Binding this target means covering a surface with no single dominant feature. One side is a helix carrying polar, positively charged and aromatic side chains. The other is a run of loops where cysteine, glycine, tyrosine and acidic residues sit close together, and where exposed backbone groups need hydrogen-bonding partners. A binder therefore has to combine broad packing with well-matched polar contacts. The target is a DUF7296 family protein from Enterococcus, and the sequence shown may be one domain of it. The binder is a 67-residue minibinder with a short N-terminal loop and two helices. All structures here are computed, and each statement about binding rests on a predicted interface score, not on a measurement.

Target sequence: MKRTLDTVIGIARQNNSGGFFIDNEDVSVFVAVEGTGQQDAHRRFNYIVEPHSSYCSCCGERWYGLDFTGWPAPENGVTMKNFTDVEDDEEANCVLHLLDGTKKRCRYTDD

Starting binder sequence: QGPYAMPGLSPAEVREQLREFEPRLATKRRHLAEARAAGAPERNIANLEKIVRQSEGIIRDLRAELQ

Predicted starting complex, target first:
């Protein structure tokens, strides 16, 4: 019998330095990362956002750190229920990165 | 190993990830030091501290995989 490890999903928000967000096939206002554990999710998150990272002493890091309890208000952790499909791409505020490498532009809600 | 394995990572892959993450940790520590010296807003410093702690955790776990 195949043992299934519990997976986790981490969520991170972009700092909107300069009044804009980077928004493309890899990242949006939010980035969500599925991992086989929190440290796996942190590693994957780091690889995903590194090309879209910046630092300014006045504005800080472009990316807030990954969070597994929810953003901005934690509730029972982050699960697939927090992510809904969008009909129009402009409704997407998140790119969800699944364990299999699938990237999905979707809508994250913390409820 | 802990209660959750990290499937798909050979010892060679673990060493490669360490080679990538150790310089990144050094960079984030430098940014934190710069932010403190510049009197950056507390929220920026707190976020850098979180990033540093998370990067330290990644490296700690990778090193533990090599034993």
């Amino acid at each position: 019998m195949k043992r299934t490890l519990d997976t986790v999903i981490g969520i991170a928000r972009q700092n909107n330095s300069g009044g804009f967000f980077i928004d493309n096939e890899d990242v949006s206002v939010f980035v969500a990362v599925e991992g086989t554990g929190q440290q796996d999710a942190h590693r994957r998150f780091n690889y995903i956002v590194e090309p879209h990272s910046s630092y300014c002493s006045c504005c800080g890091e472009r990316w807030y750190g990954l969070d597994f309890t929810g953003w901005p208000a934690p509730e029972n952790g982050v699960t697939m229920k927090n992510f809904t499909d969008v009909e129009d791409d402009e409704e997407a505020n998140c790119v969800l990165h699944l364990l299999d490498g699938t990237k999905k532009r979707c809508r994250y809600t913390d409820d | 190993q802990g209660p959750y394995a990290m499937p798909g990572l050979s010892p060679a892959e673990v060493r490669e990830q360490l080679r990538e993450f150790e310089p990144r940790l050094a960079t984030k520590r430098r940014h934190l030091a710069e932010a403190r010296a510049a009197g950056a807003p507390e929220r920026n410093i707190a976020n850098l501290e979180k990033i540093v702690r998370q990067s330290e955790g990644i490296i700690r776990d990778l090193r533990a995989e090599l034993q």

In the starting model, helix 1 of the binder runs along target residues Arg43, Asn46, Tyr47 and Glu50 and reaches Tyr55 and Glu61. Helix 2 covers the loop from Cys58 to Asp67 and also meets His42 and Gln39. Both chains have an Arg43, so the owner is stated each time.

The M6V mutant changes the N-terminal loop of the binder, where Met6 packs against target Arg43. The substitution scores about level with the parent sequence, which is retained. Val6 keeps no steady contact with the target. Valine is shorter than methionine, which probably explains the lost contact, and the level score suggests that this contact contributes little here.

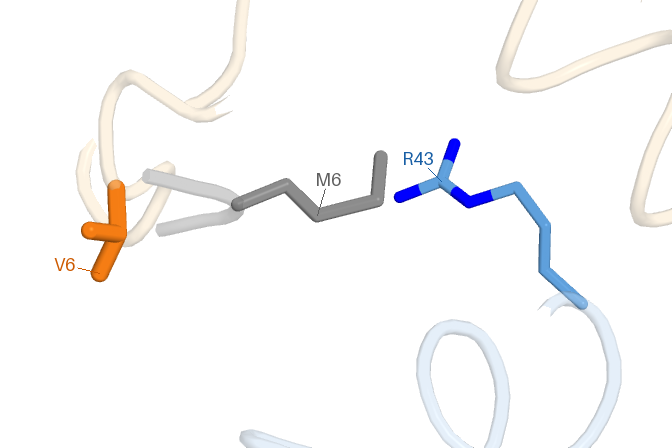
Close-up of M6V, with the old side chain in gray, the new one in orange and target Arg43 in blue. The close-ups each come from a single predicted structure, whose polar contacts are dashed; a bond that most other predictions lack is treated as absent in the text.

E65Q lies near the C-terminal end of helix 2, where binder Glu65 has no steady contact with the target. This mutant scores above the parent sequence and replaces it. Gln65 makes only a slight contact with target Arg43. Nearby, the backbone hydrogen bond to target Gln39 passes from binder Gly57 to binder Ile58. The substitution removes a negative charge, but contacts this small do not really explain the predicted gain.

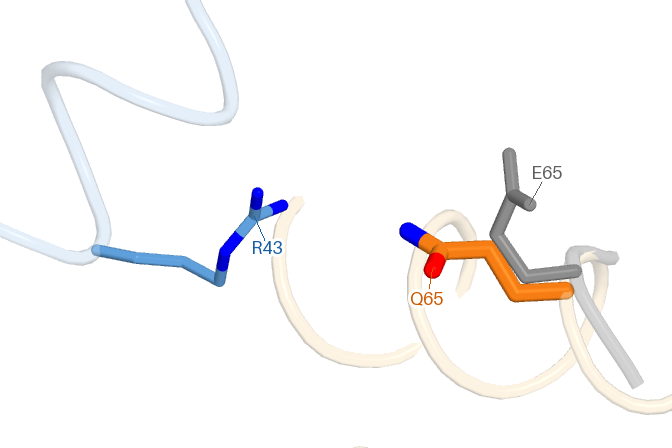
Close-up of E65Q, showing the exchanged side chain and target Arg43.

M6V is then tested again, now in the parent sequence that carries Gln65. In this model Met6 packs on target Thr36 instead of target Arg43. The predicted effect is again neutral, and the parent sequence stays as it is. Val6 once more has no steady partner on the target. The shorter side chain probably falls short here too, with no clear predicted cost.

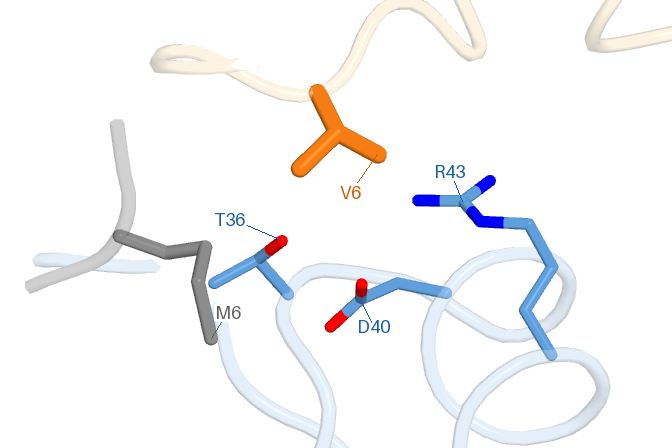
Close-up of M6V in the Gln65 background, with the old binder laid onto the new pose and target Thr36, Asp40 and Arg43 drawn.

The Q17W mutant turns to helix 1, where binder Gln17 packs on target Tyr47. The substitution is predicted to destabilize the complex severely, and it is not carried forward. The model no longer places the binder with confidence, so no contacts can be assigned to Trp17. A likely reason is size: the indole is much bulkier than the glutamine side chain and may not fit in the space beside target Tyr47.

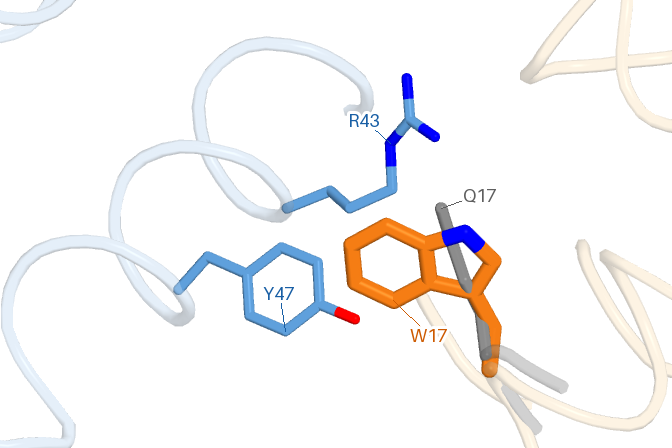
Close-up of Q17W, showing the exchanged side chain with target Arg43 and Tyr47.

In helix 2, binder Gln54 packs on target His42, and its side chain hydrogen-bonds to the backbone of target Leu66. Q54R replaces this neutral amide with a longer, positively charged side chain. The mutant scores far below the parent sequence, which is kept. No reliable placement of the complex emerges, so the contacts of Arg54 are unknown. The added charge is probably unwelcome at a position where a neutral side chain already satisfies both neighbors.

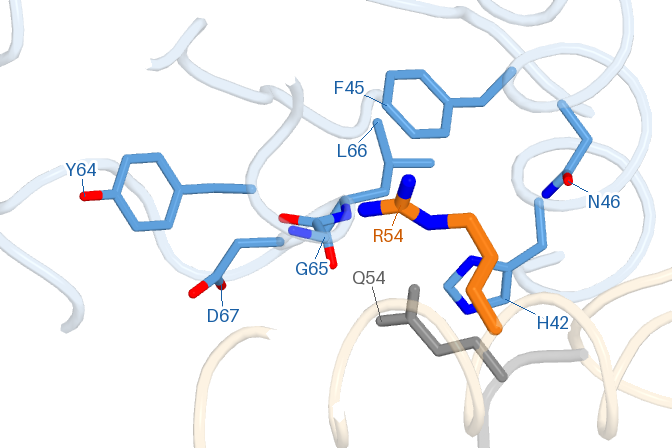
Close-up of Q54R, with the variant laid onto the earlier design's pose and target His42, Phe45, Asn46, Tyr64, Gly65, Leu66 and Asp67 drawn.

N47D concerns another polar residue of helix 2. The side chain of binder Asn47 hydrogen-bonds to the backbone of target Trp63 and Gly65, and it also packs on target Tyr64. For this mutant the predicted effect is strongly negative, and the parent sequence is unchanged. The model gives no trustworthy arrangement of the two chains. Aspartate is close to asparagine in size, so the likelier problem is the exchange of a neutral amide for a negatively charged carboxylate.

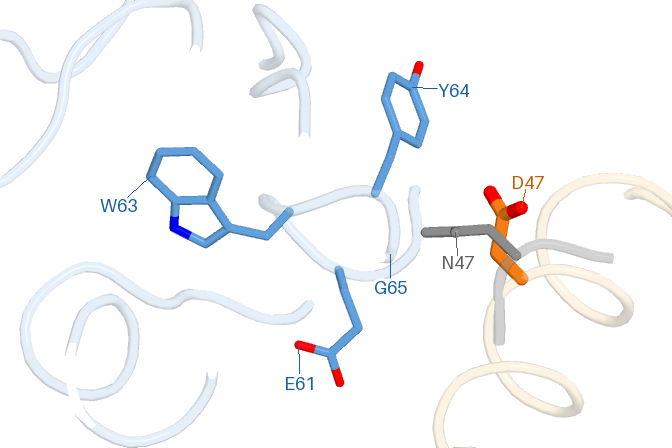
Close-up of N47D, showing the exchanged side chain with target Glu61, Trp63, Tyr64 and Gly65.

At position 55 of helix 2, the binder has a serine with no steady contact to the target. The S55Q mutant scores above the parent sequence and becomes the new parent, now carrying both Gln65 and Gln55. Gln55 forms a hydrogen bond with target Asn46, while the side chain of binder Arg24 gains one to the backbone of the same residue. The longer side chain plausibly lets position 55 reach a polar partner that serine does not.

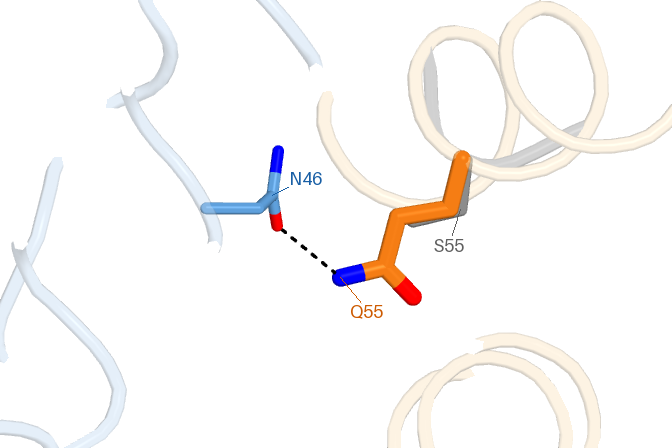
Close-up of S55Q, showing the exchanged side chain and target Asn46.

Binder Asn44, at the start of helix 2, packs on target Gly60, and its side chain hydrogen-bonds to the backbone of target Cys58. N44H puts an aromatic ring at this position. The mutant scores below the parent sequence and is set aside. His44 packs on target Cys59 and Gly60, but the hydrogen bond to Cys58 is gone. The extra packing apparently does not make up for that lost polar contact.

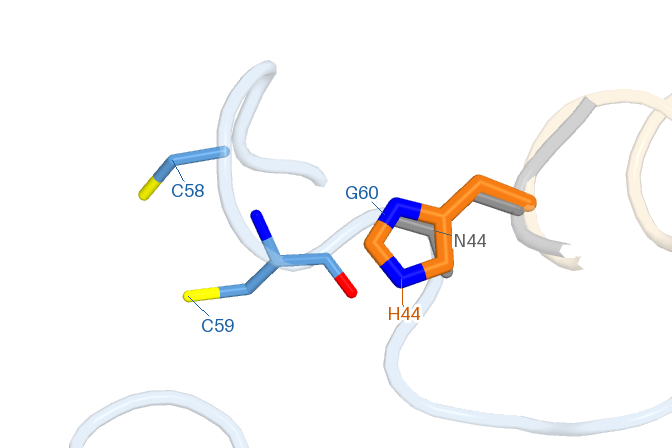
Close-up of N44H, showing the exchanged side chain with target Cys58, Cys59 and Gly60.

One position earlier, binder Arg43 hydrogen-bonds to target Tyr64. R43N keeps a polar group but shortens the side chain and removes its charge. It is predicted to destabilize the complex, and the parent sequence continues unchanged. Asn43 makes no steady contact with the target. The shorter side chain probably cannot reach target Tyr64.

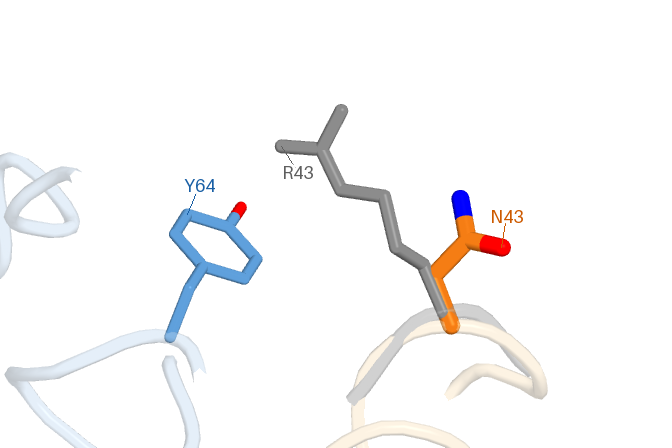
Close-up of R43N, showing the exchanged side chain on the binder and target Tyr64.

The E20R mutant reverses a charge in helix 1, where binder Glu20 both hydrogen-bonds to and packs on target Tyr47. Its score falls far below that of the parent sequence, which therefore stands. No dependable pose is predicted, leaving the contacts of Arg20 unresolved. The simplest inference is that a positive charge does not suit a place where a negatively charged side chain pairs with the target.

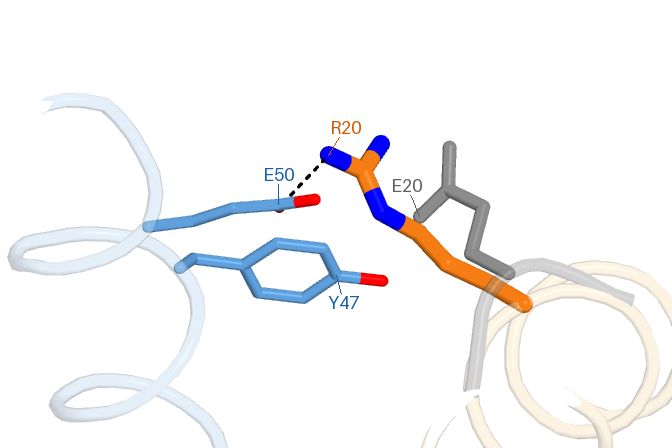
Close-up of E20R, showing the exchanged side chain with target Tyr47 and Glu50.

E34D is a milder substitution in helix 1: the charge stays, and the side chain becomes shorter. Binder Glu34 makes only a light contact with target Tyr55. The mutant scores below the parent sequence and is not adopted. Asp34 has no steady contact, and binder Asn44 loses its hydrogen bond to the backbone of target Cys58. Reduced reach may account for the missing Tyr55 contact, but the model does not show which of the two losses matters more.

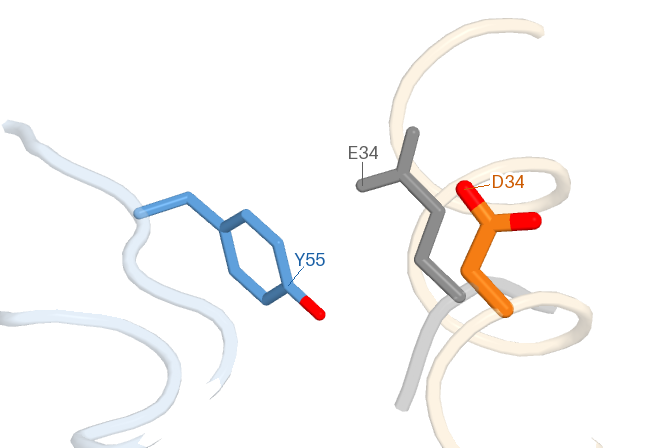
Close-up of E34D, showing the exchanged side chain and target Tyr55.

R43V returns to binder Arg43 and its hydrogen bond with target Tyr64, this time with a small hydrophobic side chain. The predicted effect is negative, and the parent sequence keeps its arginine. Val43 has no steady contact with the target. Its side chain cannot hydrogen-bond, so the link to target Tyr64 cannot be replaced in kind.

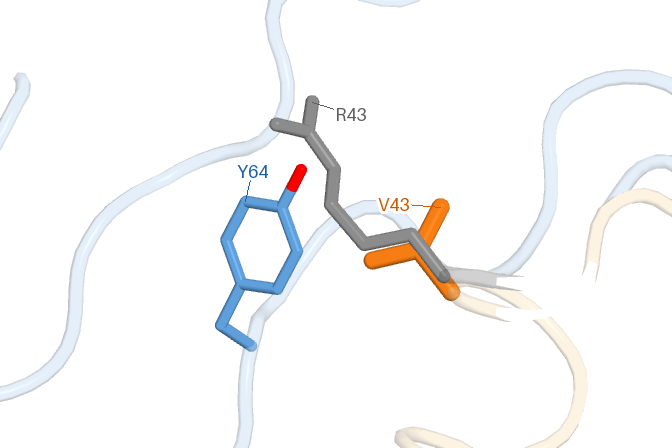
Close-up of R43V, showing the exchanged side chain on the binder and target Tyr64.

Binder Ile51, in helix 2, packs on target Glu61. I51G strips away this hydrophobic side chain entirely. The substitution is predicted to destabilize the complex to a large degree, so isoleucine remains in the parent sequence. The two chains no longer settle into a confident arrangement. Glycine offers no side chain for packing, which probably leaves this part of helix 2 without its grip on the target.

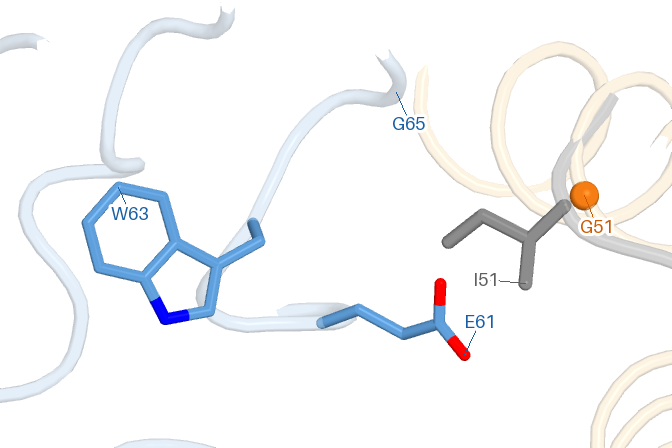
Close-up of I51G, showing the exchanged position with target Glu61, Trp63 and Gly65.

R24W addresses the middle of helix 1. Binder Arg24 packs on target Tyr47 and Glu50, and its side chain hydrogen-bonds to the backbone of target Asn46. The mutant scores far above the parent sequence and takes its place. Trp24 packs on target Arg43, Asn46 and Tyr47, and the whole pose shifts. Binder Tyr4 now packs on target Gln38 and His42, and binder Met6 on target Asp40. In exchange, binder Gln17 gives up its contact with target Tyr47, and binder Phe21 gives up those with target Asn46 and Tyr47. The broad aromatic side chain probably suits packing beside target Tyr47, though its own share of the gain cannot be separated from that of the shifted pose.

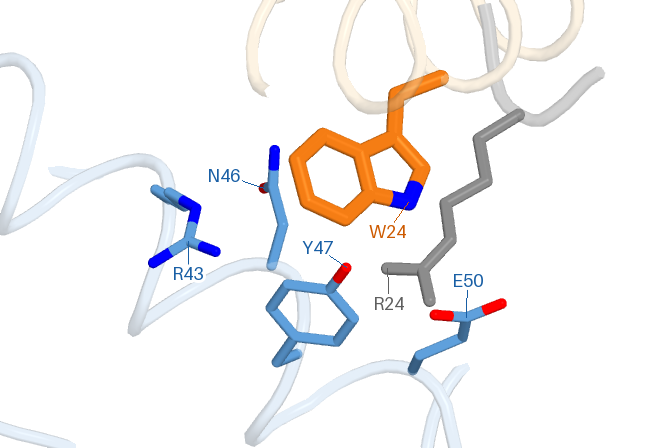
Close-up of R24W, showing the exchanged side chain with target Arg43, Asn46, Tyr47 and Glu50.

Further along helix 1, binder His31 packs on target Tyr55, forms a backbone hydrogen bond to it, and hydrogen-bonds to target Glu61. H31M exchanges the imidazole for a flexible hydrophobic side chain. This mutant scores below the parent sequence, which retains histidine. Met31 still packs on target Tyr55, but both hydrogen bonds disappear. Binder Tyr4 also loses its packing on target Gln38, and binder Lys28 its packing on target Glu61. Methionine's side chain cannot replace the polar link to target Glu61, a likely part of the predicted cost.

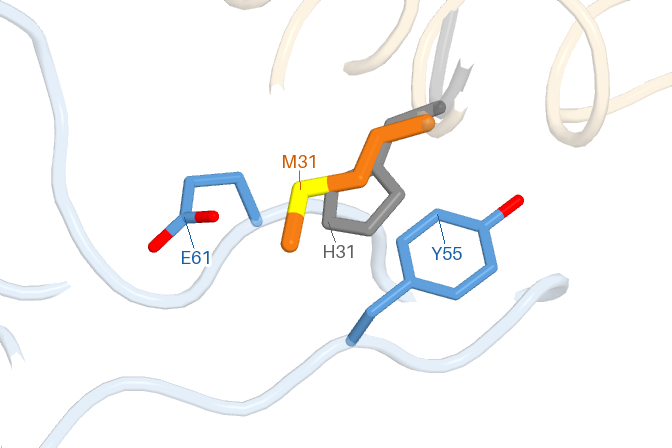
Close-up of H31M, showing the exchanged side chain with target Tyr55 and Glu61.

N44Y revisits the start of helix 2. In the current parent sequence, binder Asn44 packs on target Gly60 and no longer shows the hydrogen bond to target Cys58. The mutant scores about the same, and the parent sequence is left as it is. Tyr44 packs on target Cys58, Cys59 and Gly60. The larger aromatic ring probably explains the wider contact, but that contact brings no clear predicted benefit.

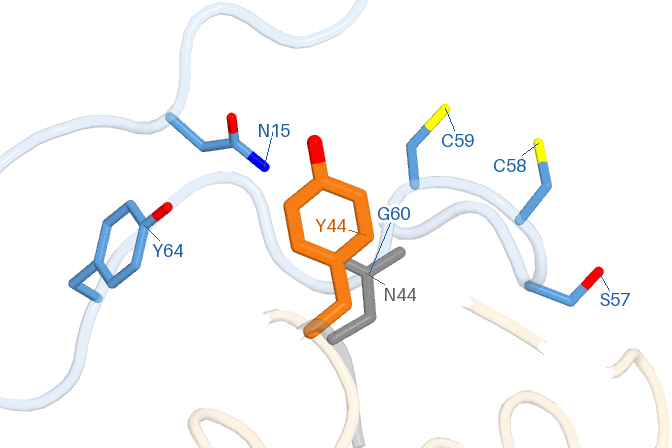
Close-up of N44Y, showing the exchanged side chain with target Asn15, Ser57, Cys58, Cys59, Gly60 and Tyr64.

The best design overall is thus the parent sequence carrying E65Q, S55Q and R24W, which scores far above the starting binder and has a confidently predicted interface.

Final binder sequence: QGPYAMPGLSPAEVREQLREFEPWLATKRRHLAEARAAGAPERNIANLEKIVRQQEGIIRDLRAQLQ

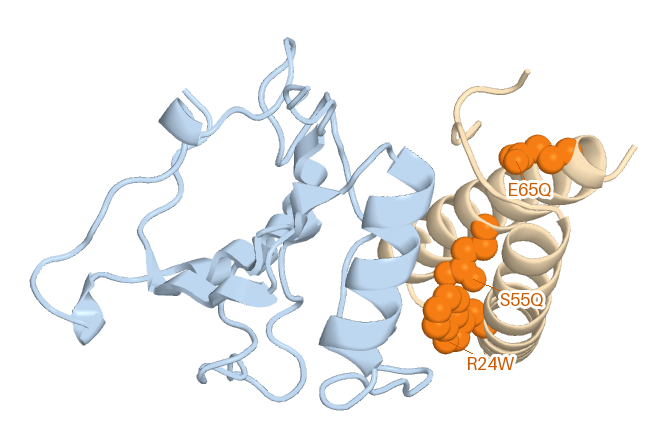
The whole final complex, with the target in pale blue, the binder in pale orange and the side chains that differ from the start as orange spheres.

The predictions favor a binder whose helix 1 sets a broad aromatic side chain at position 24, against target Arg43, Asn46 and Tyr47. This advice does not extend to every nearby position, since tryptophan at 17 is strongly disfavored. Position 20 should stay negatively charged: in the final model Glu20 pairs with both target Arg43 and Tyr47. Position 31 favors histidine, which can pack on target Tyr55 while hydrogen-bonding to target Glu61, and position 34 favors glutamate over the shorter aspartate.

On helix 2, neutral amides suit positions 47 and 54, where they meet backbone groups of the target loop; adding charge at either is predicted to be very costly. Position 51 needs a hydrophobic side chain rather than glycine. Position 43 favors arginine over both shorter replacements tried. Position 44 is less clear, as histidine scores worse in one background and tyrosine about level in another. Glutamine is favored at 55 and 65, although neither appears among the main contacts of the final model, so the reasons remain uncertain. Methionine at position 6 looks replaceable by valine, but only in tests made before R24W gave it new contacts. Overall, the features to avoid are misplaced charge, bulk beside target Tyr47 at position 17, and the loss of side chains that fill or bridge the interface.